The target is the flavin reductase (DIM6/NTAB) family NADH-FMN oxidoreductase RutF from Kribbella.

Target sequence: MTSEPSGTIAPGDFRLALGRFGSGITIMSTLQAGVAHAMTANAFTSVSLDPPLVLVCVDKGVRMHDAVLDCGYWAASVLAASQQPIAERFARSGRDLYSQFDGIPTTAGPKTGCLLVTGALSWLECRTWATYEGGDHTIVVGEILSLGTNEAADPVALMYYAGQYRELPGE

Starting minibinder sequence: GLTAELEISKSSLEAADDDFALAGRVTDEDTGKTRQVRVQVNKEDPNKITPETASYYDPETGKYVKAKDVSVRVTVTD

Computed backbone of the complex, before any changes:
Amino acid sequence: MTSEPSGTIAPGDFRLALGRFGSGITIMSTLQAGVAHAMTANAFTSVSLDPPLVLVCVDKGVRMHDAVLDCGYWAASVLAASQQPIAERFARSGRDLYSQFDGIPTTAGPKTGCLLVTGALSWLECRTWATYEGGDHTIVVGEILSLGTNEAADPVALMYYAGQYRELPGE
Amino acid sequence: GLTAELEISKSSLEAADDDFALAGRVTDEDTGKTRQVRVQVNKEDPNKITPETASYYDPETGKYVKAKDVSVRVTVTD
């Protein structure tokens, strides 16, 4: 692999290197004026136990960005491997806001009203705690208001590795 | 009214840990306008839907309102 000698990192090299760091897949959701927004997010991590914080990095150019900042509440659903079609749907740009959830079972989060994807391995609801500039992304830090796990789900996680969706069985 | 036809796979239904909402669209044949419909689905009997459990989005108010003019049917697929 090569990079530019001037110290510039080519986007392809960035994606290739970062693709070696496998991740789970979430669906981040929020509401804007009562309209649900969702996107597939793998730039998600825990931040703190006390207070209980997580973050998602949100591209400034996607509709979710302004929607989540306007709302101040959001949710994340950690997908099972069987839910790869859901991850693929919400990774595409240009989705119709009114049809994007067609055929996808959801529940409204009890603390936020933000949509949770039914059948996911786990879920959490957040109040935005802080935001930070992250170049072409905004780092959205959320304080967890509630969370849970799905005891009915087969605990096979949906993963993203080397630009591909993969599975990780539970123990 | 109109009938909104929604689908859920059997595997998705079985993975649900409780009742859930499904979304779909209906097009009003007289106006050509499309509205999102959402219904609360009983996990144990997905065809048990009442008018009080269906709603659609009103873009003028930004809120979901009851969908009294739409009948909803849920099909479980393999």
């Amino acid at each position: 692999m090569t990079s530019e000698p001037s110290g510039t990192i080519a986007p392809g090299d960035f994606r290739l290197a970062l693709g070696r760091f496998g991740s789970g897949i979430t669906i981040m959701s929020t509401l804007q004026a009562g309209v649900a927004h969702a996107m597939t997010a793998n730039a998600f991590t825990s931040v703190s136990l006390d207070p209980p914080l997580v973050l998602v990095c949100v591209d400034k150019g996607v509709r979710m960005h302004d929607a989540v900042l306007d709302c101040g509440y959001w949710a994340a659903s950690v997908l099972a491997a069987s839910q790869q079609p859901i991850a693929e749907r919400f990774a595409r740009s240009g989705r119709d806001l009114y049809s994007q959830f067609d055929g996808i079972p959801t529940t409204a989060g009890p603390k936020t009203g933000c949509l949770l994807v039914t059948g996911a391995l786990s879920w959490l609801e957040c109040r935005t705690w802080a935001t930070y500039e992250g170049g072409d992304h905004t780092i959205v830090v959320g304080e967890i208001l509630s969370l849970g796990t799905n005891e009915a789900a087969d605990p096979v996680a949906l993963m993203y590795y080397a630009g591909q969706y993969r599975e990780l069985p539970g123990e | 009214g109109l009938t909104a036809e929604l689908e859920i796979s059997k595997s998705s239904l079985e993975a649900a840990d409780d009742d859930f909402a499904l979304a779909g669209r209906v097009t009003d044949e007289d106006t050509g306008k499309t509205r999102q419909v959402r219904v609360q689905v009983n996990k144990e009997d997905p065809n048990k839907i009442t008018p009080e459990t269906a709603s659609y989005y009103d873009p003028e108010t930004g809120k979901y309102v009851k969908a009294k003019d739409v009948s909803v049917r849920v099909t479980v697929t393999d």

All structures and changes in binding described here are computed predictions, not measurements.

The first variant carries L22M, in the binder's second strand, and is predicted to bind worse than the starting design. The leucine rests against target G103, I104 and P105, whereas the methionine variant cannot be placed reliably on the target. A branched side chain may fit this loop better than a longer, more flexible one. The starting design remains the running best.

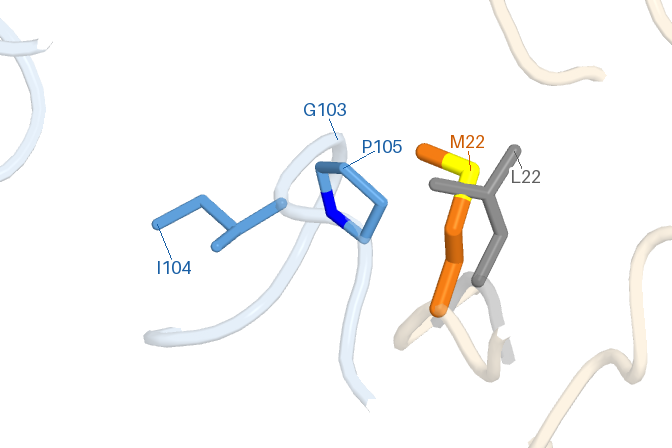
L22M is overlaid on the earlier pose beside target G103, I104 and P105, with the old side chain in gray, the new one in orange and target residues in blue. Dashes in these pictures mark polar contacts in a single prediction; a bond that most other predictions lack is treated as absent in the text.

With F20Y, in the same strand, predicted affinity decreases. The phenylalanine lies against target P105 and T118, and aromatic rings are common partners for proline. Tyrosine keeps the ring but yields no dependable binding geometry, so its hydroxyl may be hard to accommodate.

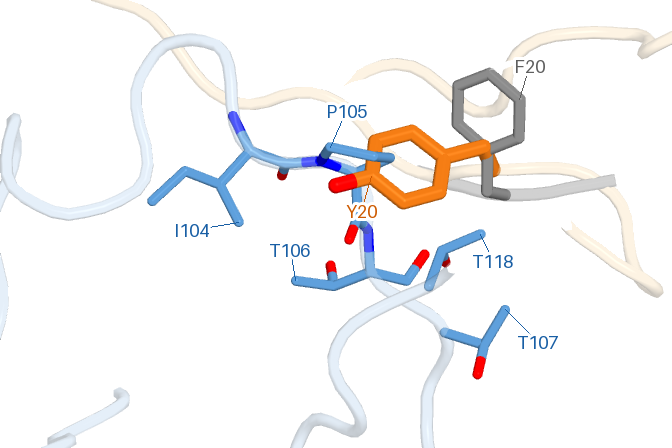
F20Y is superimposed on the earlier pose, with target I104 through T107 and T118.

F20K is also expected to hurt. The ring that met target P105 and T118 gives way to a flexible, charged chain, and the binder's placement becomes uncertain. Lysine offers no flat face to the proline and would probably be costly to shield from water.

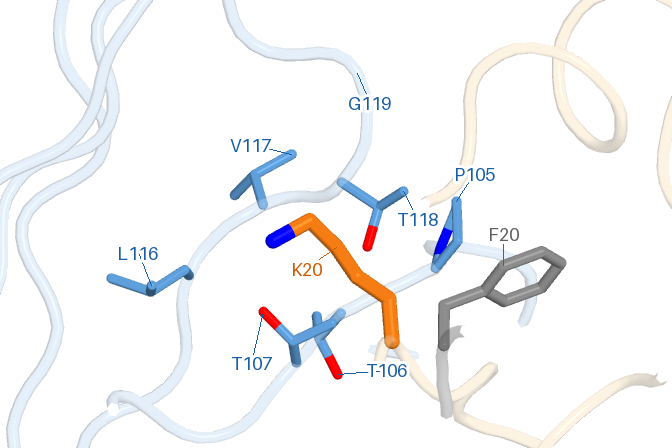
F20K is laid onto the earlier pose among target P105 through T107 and L116 through G119.

The S9P variant, altered in the first strand, is predicted to bind worse. The serine has no persistent target contact, so lost contacts do not explain why the complex becomes poorly defined. Proline lacks an amide hydrogen and restricts the backbone, which may distort the strand.

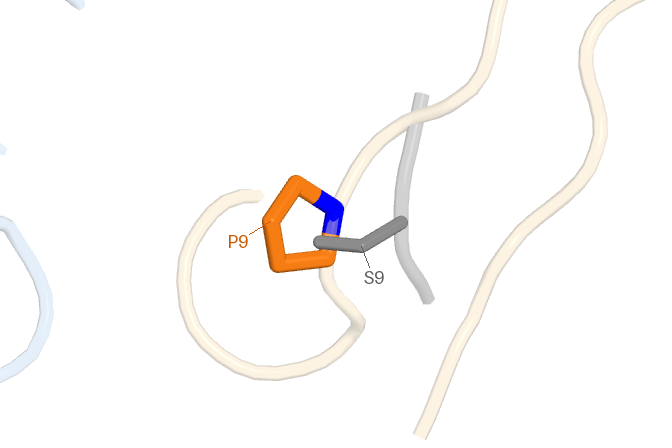
S9P is shown with no target residue near enough to draw.

Predicted affinity falls with F20I. The phenylalanine's packing against target P105 and T118 is replaced by no well-defined arrangement. Since isoleucine is also nonpolar, hydrophobicity alone seems insufficient here.

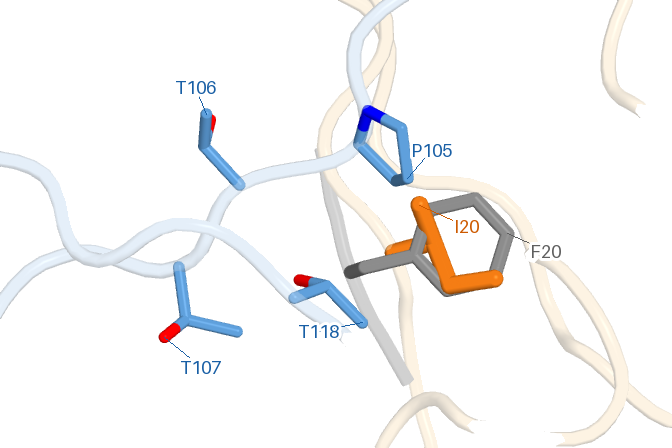
F20I appears on the earlier pose with target P105, T106, T107 and T118.

R25I, further along the second strand, is expected to hurt binding. The arginine touches target S99 and forms a salt bridge with target D102, while the isoleucine variant finds no convincing position. A short, nonpolar side chain plausibly suits this polar patch less well.

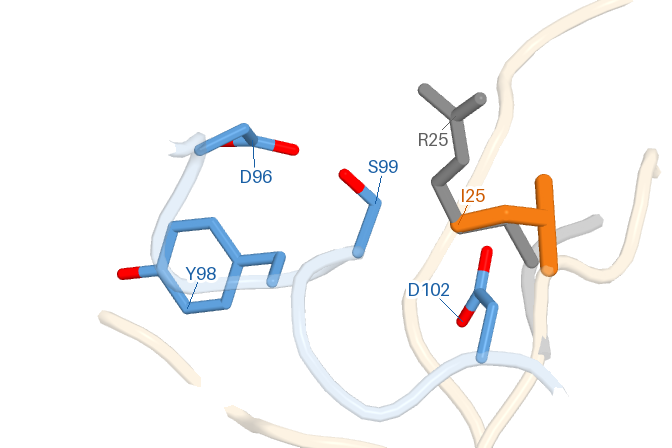
R25I is overlaid on the earlier pose near target D96, Y98, S99 and D102.

In the fourth strand, Y57A lowers predicted affinity. The binder's tyrosine leans on target Y98, and with alanine the docking is unresolved. A methyl group probably cannot replace the ring's broad packing surface.

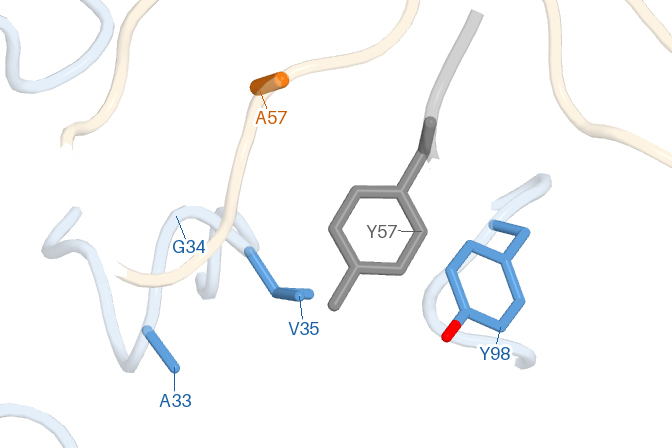
Y57A is set on the earlier pose beside target A33, G34, V35 and Y98.

The loop substitution D19Y gives a variant predicted to bind worse. The aspartate only grazes target T107, and the tyrosine variant has no trustworthy placement, so the contacts offer little explanation. The starting design is still the running best.

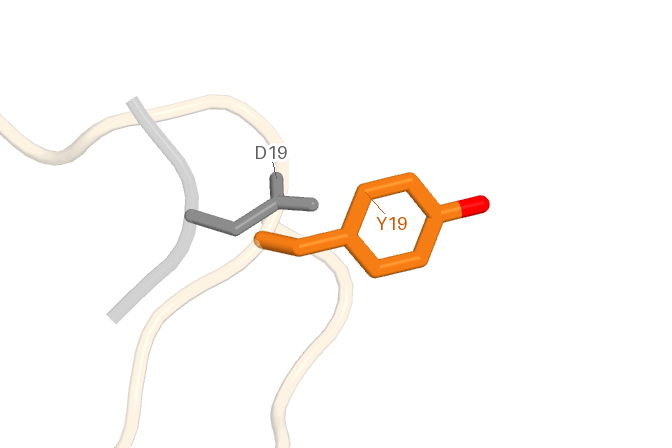
D19Y is shown with no target residue within drawing range.

With T34S, in the third strand, predicted affinity increases. Neither threonine nor serine makes a steady target contact at this stage. Elsewhere, binder R25 loses its salt bridge to target D102, and binder Q36 its packing against target Y98, so the contacts do not account for the gain. T34S is carried forward in the new running best.

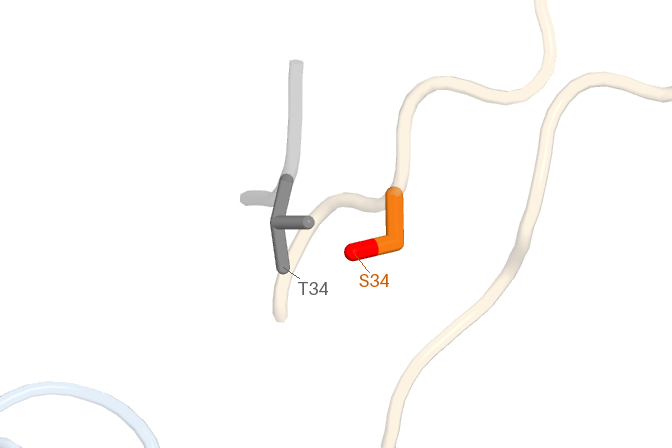
T34S is shown with no target residue close enough to include.

D19S is predicted to bind far worse than this running best. The aspartate again just brushes target T107, and serine leaves the binding mode uncertain. With both a large and a small replacement disfavored, the aspartate may matter through its charge or by shaping the binder's own loop.

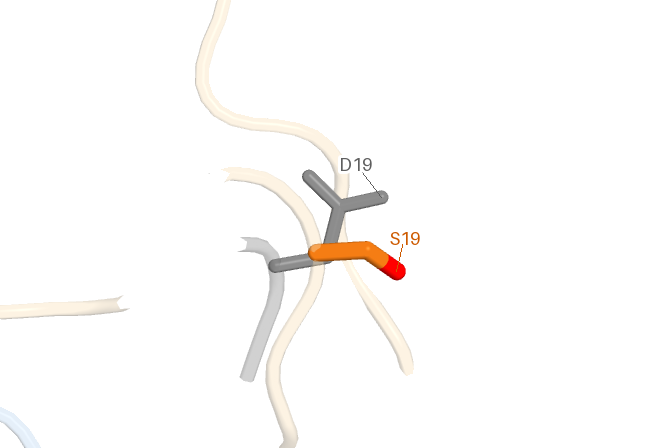
D19S is laid onto the earlier pose, with no target residue near enough to draw.

Predicted affinity drops sharply with R38V, in the third strand. The arginine makes only glancing contact with target L115, and the valine variant cannot be positioned with confidence. Valine may be too short to reach the target, though so light a contact hardly explains the size of the loss.

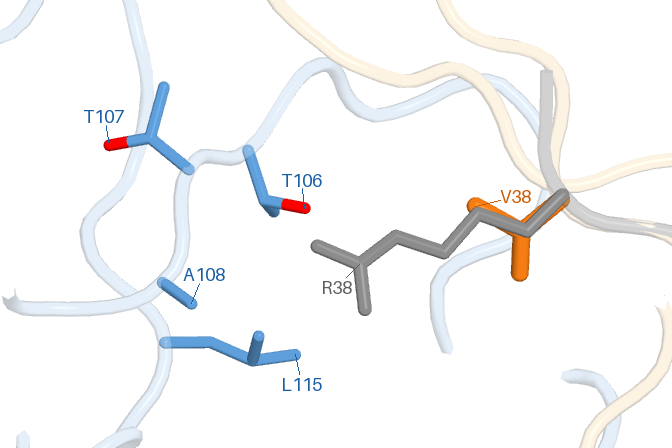
R38V is superimposed on the earlier pose with target T106, T107, A108 and L115.

F20M is expected to hurt greatly. Phenylalanine still sits against target P105 and T118 in the running best, whereas methionine gives no reliable complex. A flexible nonpolar chain apparently cannot stand in for the rigid ring.

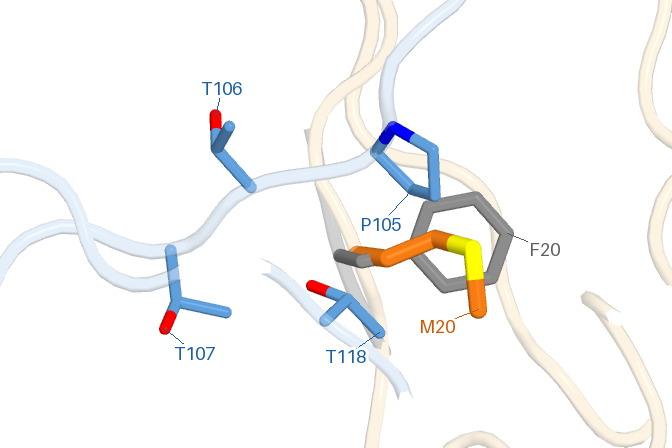
F20M is overlaid on the earlier pose beside target P105, T106, T107 and T118.

The I8P variant is predicted to bind much worse. The isoleucine, in the first strand, contacts target P105, and with proline no clear binding geometry emerges. The substitution could both remove nonpolar packing and disturb the strand, and this variant does not separate those effects.

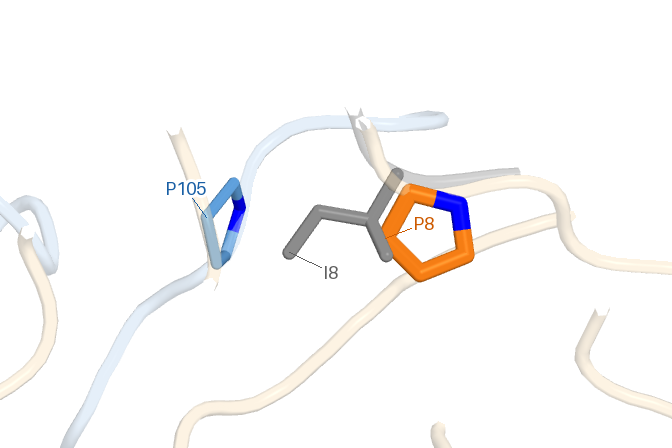
I8P appears on the earlier pose next to target P105.

R25F brings a large decrease in predicted affinity. In the running best the arginine only skims target Y98, S99 and D102, so a broken salt bridge cannot explain the variant's uncertain placement. Taken with R25I, the result suggests that this polar neighborhood prefers a flexible, charged side chain to a hydrophobic one.

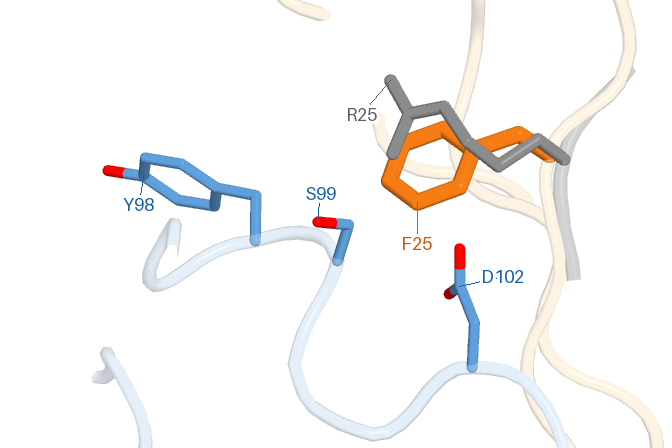
R25F is set on the earlier pose near target Y98, S99 and D102.

A21V, in the second strand, is expected to help. The alanine's backbone hydrogen-bonds to that of target T106, and valine keeps this pairing while adding further backbone hydrogen bonding to the same residue. The binder also shifts: its E7 pairs backbone to backbone with target G103, its S12 meets target P105, and its R25 forms a salt bridge with target D96. In exchange, binder A15 loses its hydrogen bond to target N150, binder F20 leaves target T118, and binder L22 leaves target P105. Valine's preference for strand conformations may steady the pairing, but the gain cannot be assigned to any one contact. A21V joins T34S in the running best.

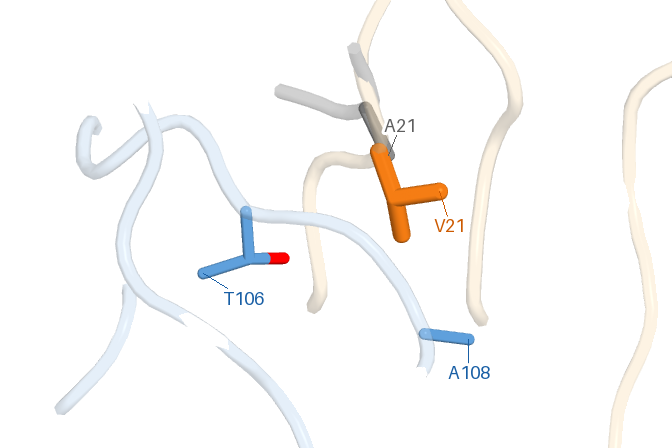
A21V is shown with target T106 and A108.

With F20H, the binder is predicted to bind far worse. In the shifted pose the phenylalanine retains its contact with target P105, while the histidine variant has no dependable position. Histidine is aromatic but smaller and more polar, so all the substitutions here point to a need for a flat, wholly nonpolar ring.

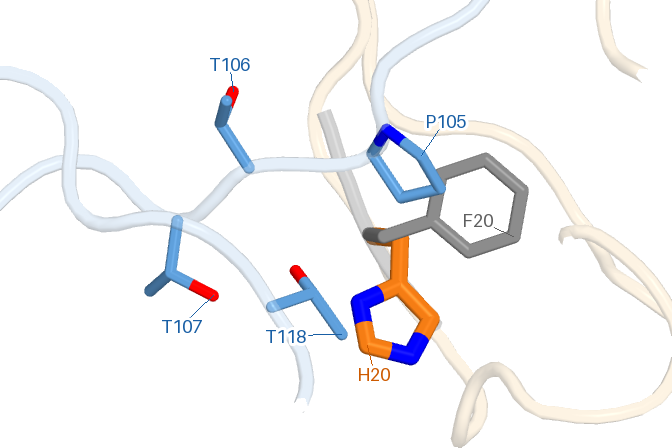
F20H is laid onto the earlier pose with target P105, T106, T107 and T118.

R38F produces a large increase in predicted affinity. The arginine by now lies against target L115 and donates a hydrogen bond to the backbone of target G113. Phenylalanine gives up that bond, keeps the L115 contact and also reaches target A36. Around it, binder Y57 trades target A33 for L31, binder P59 takes up target A33, and binder Y64 meets target A108. Binder E7 loses its backbone bond to target G103, and binder Q36 its packing against target A36. A large nonpolar ring probably fills this hydrophobic patch better than charged arginine or small valine, although valine was tried before the pose shifted. R38F is kept.

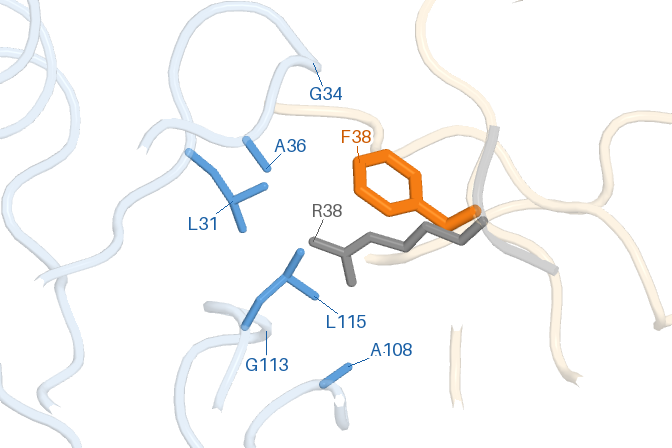
R38F is shown among target L31, G34, A36, A108, G113 and L115.

The best design overall combines T34S, A21V and R38F. It is predicted to bind far better than the starting design, and its interface is modelled with confidence.

Final sequence: GLTAELEISKSSLEAADDDFVLAGRVTDEDTGKSRQVFVQVNKEDPNKITPETASYYDPETGKYVKAKDVSVRVTVTD

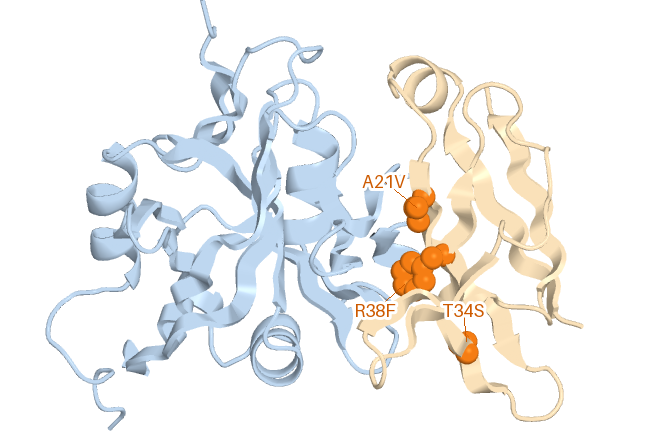
The whole final complex has the target in pale blue and the binder in pale orange, with the side chains changed by T34S, A21V and R38F as orange spheres.

The predictions favor a binder that pairs its second strand with target T106, through the backbone of V21, and covers the adjoining target residues with mostly nonpolar side chains. Binder I8, S12 and F20 gather around target P105, while binder L22 and A23 meet target G103 and F101. Position 20 prefers phenylalanine to every alternative tried, and position 22 prefers leucine to methionine.

They also favor a large nonpolar ring at binder position 38, against target A36 and L115, with binder Y57, P59 and Y64 extending the interface over target L31, A33, G34, A108 and G113. Arginine is preferred at position 25, where it ends up paired with target D96 and joins binder S34 and Q36 around target Y98. The changes the predictions advise against are proline at binder position 8 or 9, hydrophobic residues at 25, small side chains at 38 or 57, and replacement of binder D19 by tyrosine or serine, even though that aspartate scarcely meets the target.